Interviewer: The target is a 4Fe-4S Wbl-type domain-containing protein from Nocardia terpenica: MPVAAGWQDRALCKDRNPAYWATESLPVGRDRDRVAAARCRGCPVLRECAAWHCRQPRTVGVVVAGIAVGTDGGHLTSAGDRARLARIAYGTQPPPILAHQLRHCAAPDCRQPMLTSDDHRKAGHPTQFRVYGALGLCSRCYQRRRYHLTKPDAPTRRRRIA

The starting minibinder is: MRILRVRVRRLSDRTRRVTIEFEDERGRHRFRVRLGPELLTVRDDRGRTLTMPVRPHYRQLIRGRGRAALLASAEFLVRQARLFRRALR

Predicted structure:
């Protein structure tokens, strides 16, 4: 019994021979991208497929949302492949920021909303959010605190953990 | 590469155990696959494991809409797993 996965059950390729979407079936050279795009033309869940792949472990040797992933001399999805998939999934909009990705700096005089470095980059470096540093602090607050704690003659707090 | 046998056992509504026996120029091999709702794991005879995303193509391993479709999906899974393992080197 398949899972009620929503998008996978509506995919153009779900009941077809999967070899058609293997990158081995694609031409080598200039026509490769055009033919890969044609394999998924008309798929009702193209955006969902691309978005799901952006959130999943990398893969290789398959056409995903019209993109031939993992075939450009490397064996895993490249940064270029991911960028192309993100454009399909989100267009020019950055991925939506989910509530669980958003945290607030613990420093009482800051409290700014922040994202991890990876999420900040993926969201297009939004200036309304800080970048997470460490210890519940944004990078700016962490650097300031770390400077005061790591001066040459103040080591005892760090050794307490070891 | 040639698929020799595919066995599918239902573990739950959303998970399957798939055993795929196949042959290539180096001999006969077996993959033991745990097919989950979003991720699958492949274990070979040497105990090595891989985790890969579940794609629409693998739904035929669950539905069983015919021997040809089952074999095609199993072959695709084997090819993908072998490519993935090589890419990790």

Designer: Every structure and outcome here is predicted, and none is measured.

Interviewer: What does phenylalanine in place of the binder's Arg79 do?

Designer: Predicted binding is greatly reduced. Arg79, in helix 2, forms a salt bridge with target Glu24, which an uncharged ring cannot do. The variant has no reliable pose.

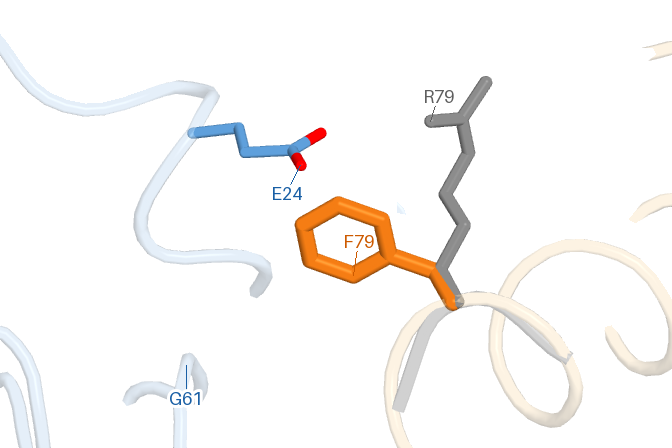
Phenylalanine (orange) in place of Arg79 (gray), overlaid on the parent's pose, with target Glu24 and Gly61 (blue). Dashes in these pictures mark polar contacts in a single prediction; some don't hold up in repeat predictions, and the text doesn't count them.

Interviewer: And tryptophan in place of Glu38, in a binder loop?

Designer: It underperforms badly in silico. Glu38 only grazes target Trp52 and Gln56, and the variant cannot be placed confidently. Those faint contacts don't explain the loss.

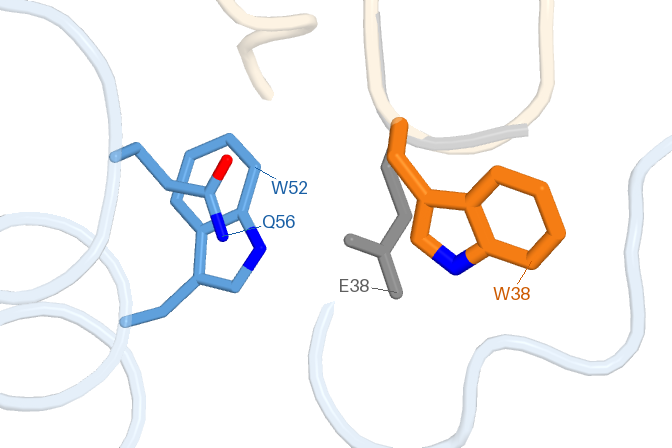
Tryptophan in place of Glu38, overlaid on the parent's pose, with target Trp52 and Gln56.

Interviewer: What about phenylalanine in place of Leu61, in binder helix 1?

Designer: It comes out ahead in the prediction and becomes the parent, on which further mutations are made. Neither side chain steadily touches the target, so the effect may be indirect.

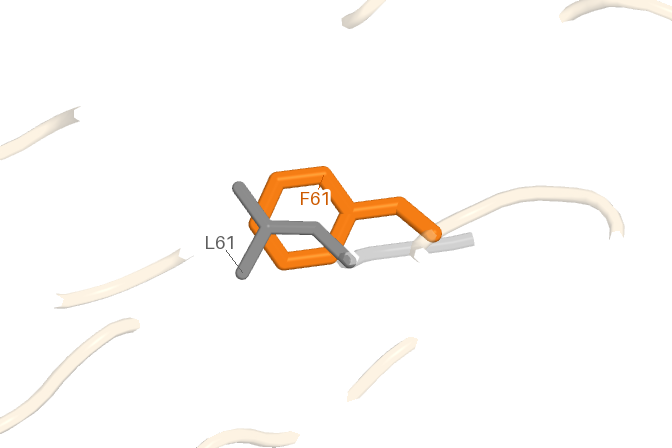
Phenylalanine in place of Leu61, with no target residue close enough to draw.

Interviewer: And phenylalanine in place of Leu83, in binder helix 2?

Designer: That is predicted to destabilize the complex severely. Leu83 rests against target Val60, while the variant finds no dependable pose. Perhaps the ring is too bulky there.

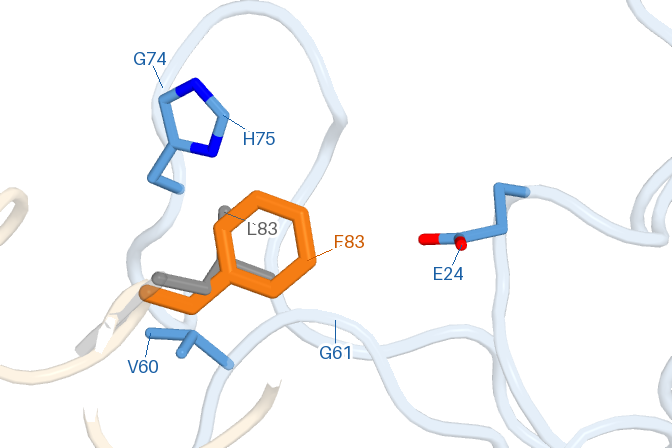
Phenylalanine in place of Leu83, with target Val60, Gly61 and His75.

Interviewer: The next step puts arginine in place of Gln80 and valine in place of Phe84, in the same helix.

Designer: The pair is expected to enhance affinity, and both carry forward. Gln80 hydrogen-bonds to the backbone of target Val60, whereas arginine bonds to that of Gly61, lies against Val62 and forms a salt bridge with Glu24. Valine keeps Phe84's contacts with target Arg58 and Val60 but gives up Thr59 and Leu76, the latter now met by binder Leu88. The new charge pair plausibly helps, though neither mutation is tested alone.

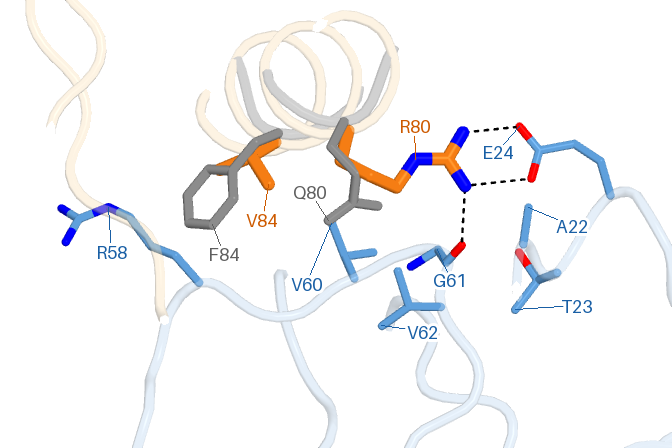
Arginine in place of Gln80 and valine in place of Phe84, with target Glu24, Arg58, Val60 and Gly61.

Interviewer: How does phenylalanine in place of Leu39, in binder strand 4, fare?

Designer: Predicted binding is essentially unchanged, so leucine stays. Both touch target Trp52. The ring also reaches Gln56, but binder Pro53 loses target His53, possibly offsetting that.

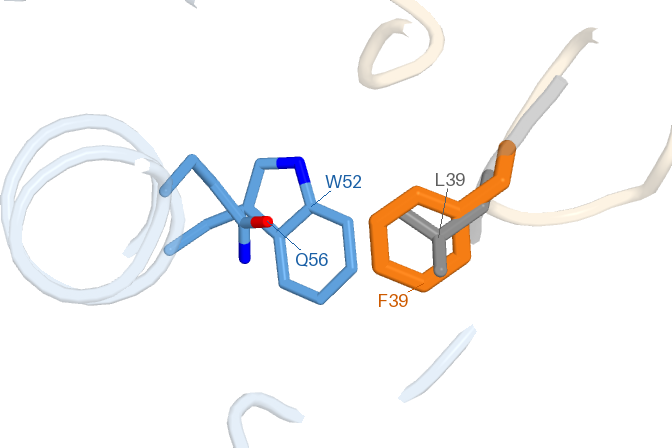
Phenylalanine in place of Leu39, with target Trp52 and Gln56.

Interviewer: And lysine in place of Leu39, with arginine in place of His57 in binder helix 1?

Designer: They come out far behind in the prediction, without a trustworthy pose. In the parent, Leu39 meets target Trp52, and His57 nestles against target Cys13, Pro18 and Trp21, hydrogen-bonding to the Cys13 backbone. Long, charged side chains may suit these largely nonpolar spots poorly, but either mutation could be responsible.

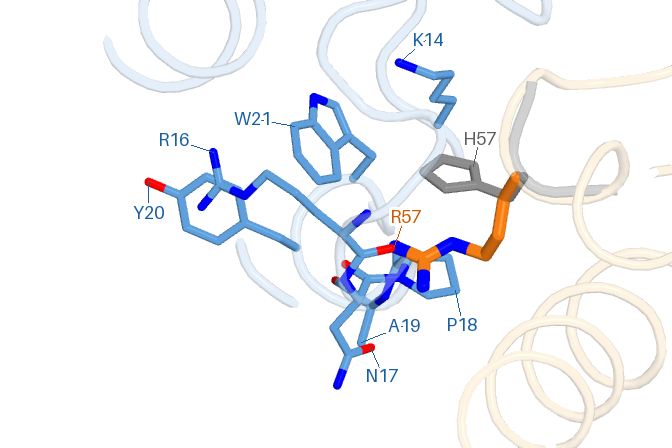
Arginine in place of His57, overlaid on the parent's pose, with target Lys14, Pro18 and Trp21.

Interviewer: What about arginine in place of Gln60, also in helix 1?

Designer: It is expected to reduce affinity sharply. Gln60 hydrogen-bonds to target Asp15 and the Lys14 backbone. Arginine could in principle pair with the aspartate, yet no convincing pose emerges.

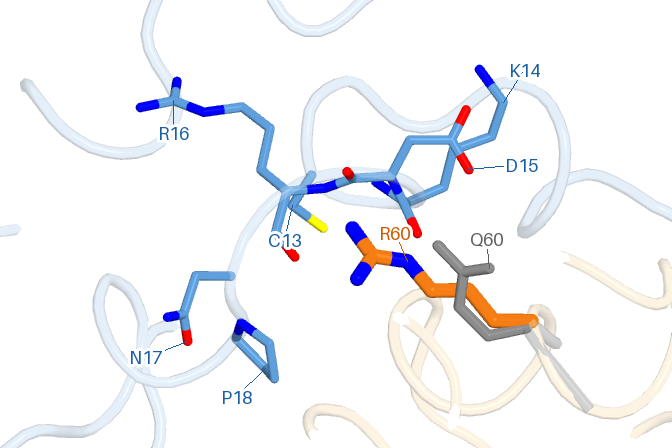
Arginine in place of Gln60, overlaid on the parent's pose, with target Lys14, Asp15 and Arg16.

Interviewer: And methionine in place of Arg55, in a binder loop?

Designer: It outperforms the parent in silico and is kept. Arg55 touches target Val62 and hydrogen-bonds to the Val63 backbone, while methionine lies against His53 and Val62. Binder Arg80 loses its Val62 contact, but strand 5 engages further: Thr51 gains a backbone hydrogen bond to target Arg58, and Pro53 reaches target Arg58 and Thr59. A flexible nonpolar side chain may let that strand settle closer.

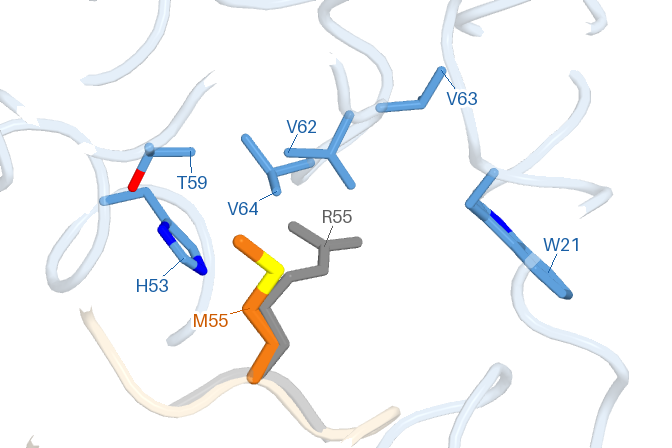
Methionine in place of Arg55, with target His53, Val62 and Val63.

Interviewer: On this parent, what does arginine in place of Gln60 do?

Designer: Predicted binding is reduced again, though less severely. Here glutamine hydrogen-bonds to the backbones of target Lys14 and Arg16. Arginine keeps only the Arg16 bond and leans on Asp15, while binder Val54 loses its backbone bond to target Trp52. Both steps suggest glutamine fits this target loop better.

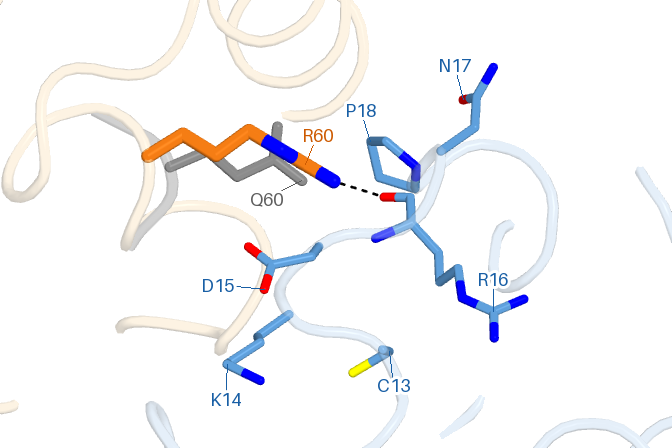
Arginine in place of Gln60, with target Lys14, Asp15 and Arg16.

Interviewer: And valine in place of Phe76, in binder helix 2?

Designer: It underperforms heavily in silico. The ring spans target Pro18, Ala22 and Val62, but valine reaches only Pro18, apparently too small for this hydrophobic patch. Strand 5 also loses its recently gained contacts.

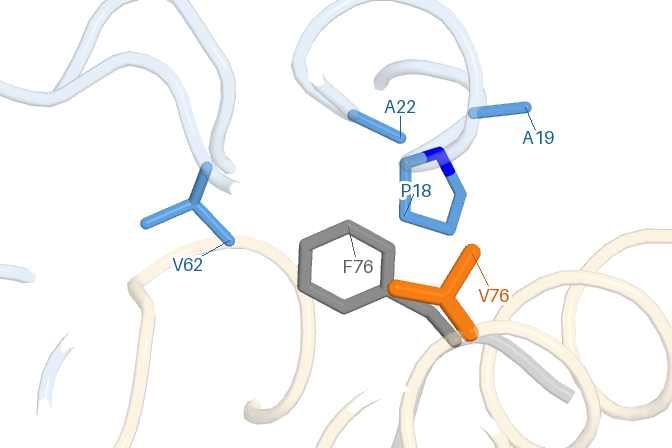
Valine in place of Phe76, with target Pro18, Ala22 and Val62.

Interviewer: What about alanine in place of Pro53, in that strand?

Designer: It comes out behind in the prediction. Alanine retains target Trp52 and Gln56 but loses His53, Arg58 and Thr59. The backbone bonds from binder Thr51 and Val54 go too, so proline may both fill space and position its neighbours.

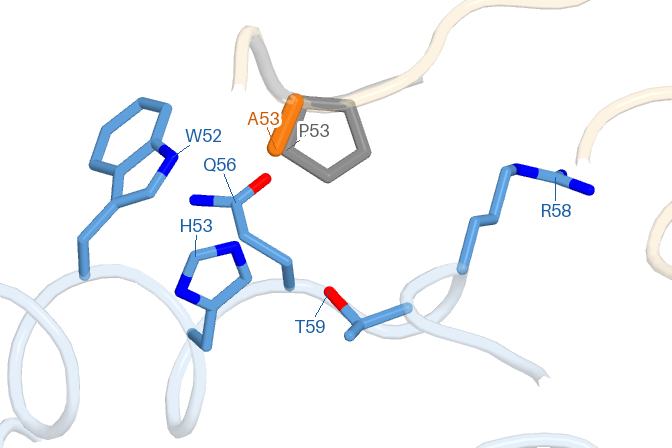
Alanine in place of Pro53, with target Trp52, His53, Gln56, Arg58 and Thr59.

Interviewer: Suppose valine in place of Phe76 comes with glycine in place of Ala87, further along binder helix 2?

Designer: Together they are predicted to destabilize the complex greatly. Valine again reaches only target Pro18. Ala87 sits against target His75 and Leu76, whereas glycine just skims Gly74. Since valine alone is already costly, glycine's share is unclear.

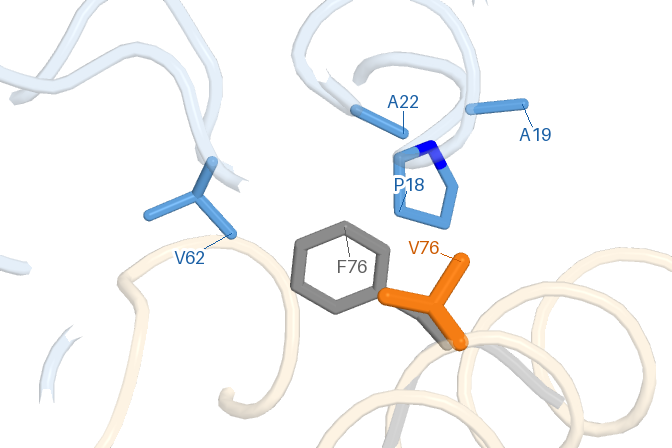
Valine in place of Phe76, with target Pro18, Ala19, Ala22 and Val62.

Interviewer: And tyrosine in place of the binder's Pro53, with histidine in place of Arg80?

Designer: Predicted binding is much reduced. Tyrosine touches target Gln56, Pro57 and Arg58, abandoning Trp52, His53 and Thr59. Histidine bonds to the backbone of target Val60 instead of Gly61 and lacks the Glu24 salt bridge. Either set of losses could matter.

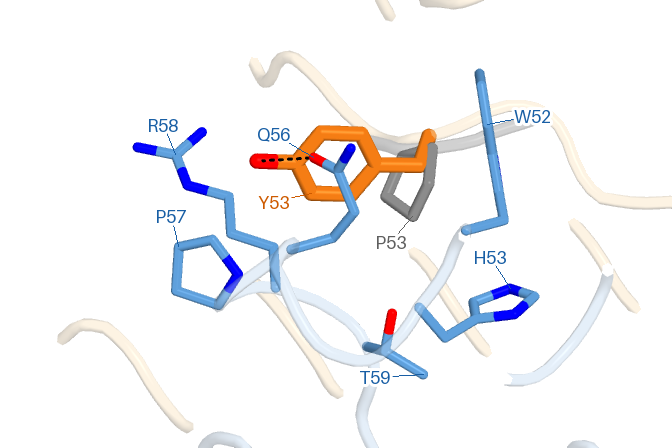
Tyrosine in place of Pro53, with target Trp52, Gln56, Pro57 and Arg58.

Interviewer: What of methionine in place of Pro37, in a binder loop, with glutamate in place of Phe76?

Designer: That step falls far behind in the prediction. Position 37 hardly meets the target either way. Glutamate keeps only target Pro18 and brings charge to a nonpolar patch, a likely cost, though losing the loop proline may contribute.

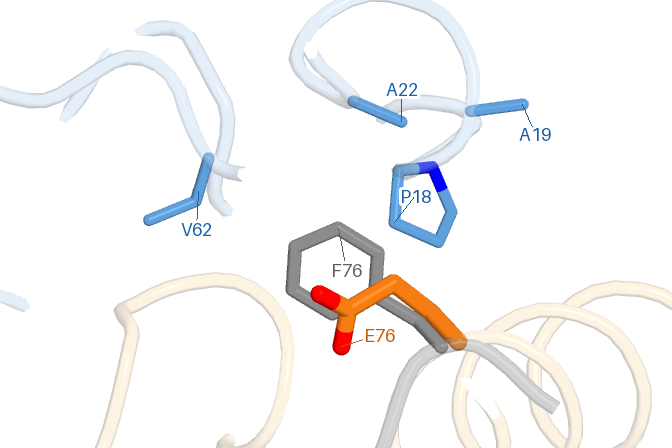
Glutamate in place of Phe76, with target Pro18, Ala22 and Val62.

Interviewer: And threonine in place of Arg59, in binder helix 1, with isoleucine in place of Phe76?

Designer: They are expected to reduce affinity substantially. Threonine trades Arg59's contact with target Gln8 and salt bridge with Asp9 for a hydrogen bond to Asp15. Isoleucine touches target Pro18 and Ala19 but misses Ala22 and Val62. Hydrophobicity without reach may be insufficient, although the two effects cannot be separated.

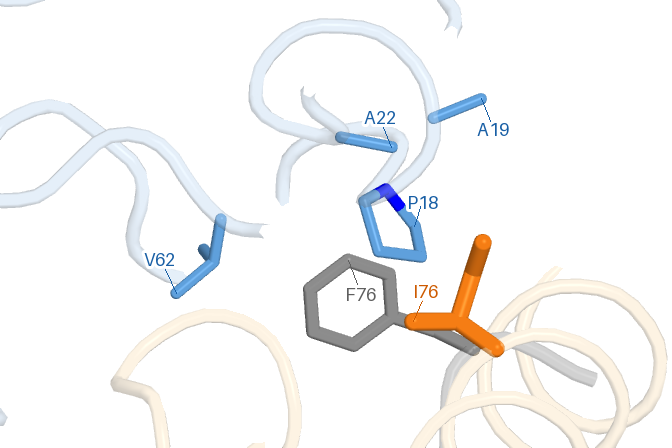
Isoleucine in place of Phe76, with target Pro18, Ala19, Ala22 and Val62.

Interviewer: How about glutamate in place of Leu88, in binder helix 2?

Designer: Predicted binding is about the same, so the parent stays. Leucine now only brushes target Arg58 and Leu76, while glutamate forms a salt bridge with the former and rests on the latter. The cost of shedding water may cancel that gain.

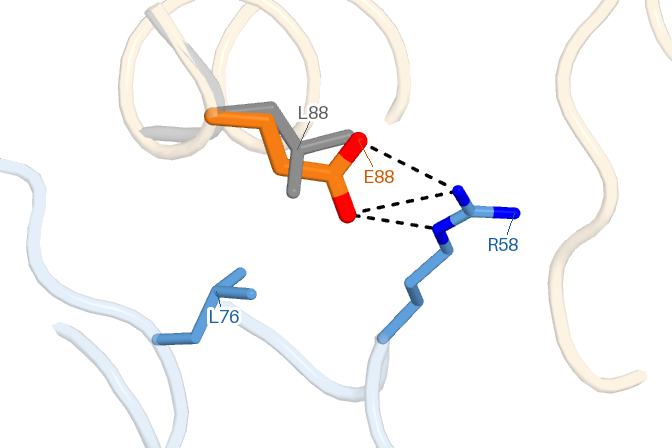
Glutamate in place of Leu88, with target Arg58 and Leu76.

Interviewer: Which design is best overall?

Designer: The one with methionine in place of Arg55, phenylalanine in place of Leu61, arginine in place of Gln80 and valine in place of Phe84. It far outperforms the start in silico, with a confidently predicted interface.

Its sequence is: MRILRVRVRRLSDRTRRVTIEFEDERGRHRFRVRLGPELLTVRDDRGRTLTMPVMPHYRQFIRGRGRAALLASAEFLVRRARLVRRALR

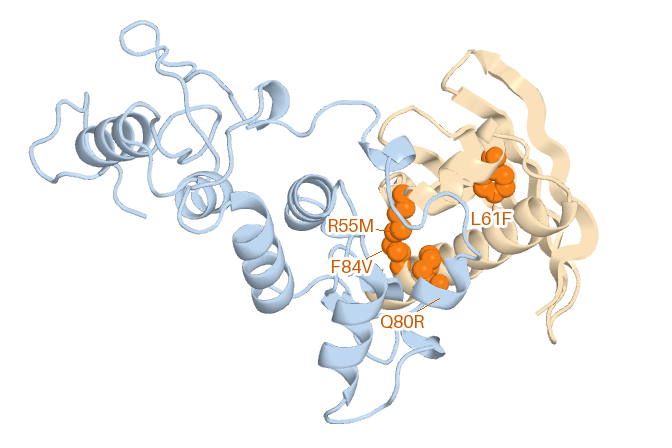
The final complex, with the target pale blue, the binder pale orange and side chains that differ from the start as orange spheres.

Interviewer: What does this target want from a binder?

Designer: The predictions favor well-fitted nonpolar contacts: phenylalanine at binder position 76 across target Pro18, Ala22 and Val62, methionine at 55 against His53 and Val62, and leucine at 83 on Val60. They favor proline at 53, flanked by backbone hydrogen bonds to target Trp52 and Arg58, and phenylalanine at 61, despite its lack of steady contact.

Among polar contacts, they favor glutamine at 60 for the backbone of target Lys14 and Arg16. Arginines at 59 and 80, facing target Asp9 and Glu24, histidine at 57 and valine at 84 also belong to the preferred design, though their evidence comes from paired mutations.

They argue against smaller or charged side chains at 76, arginine at 60, tryptophan at 38, and phenylalanine at 79 or 83. Extra contacts from positions 39 and 88 bring no predicted gain.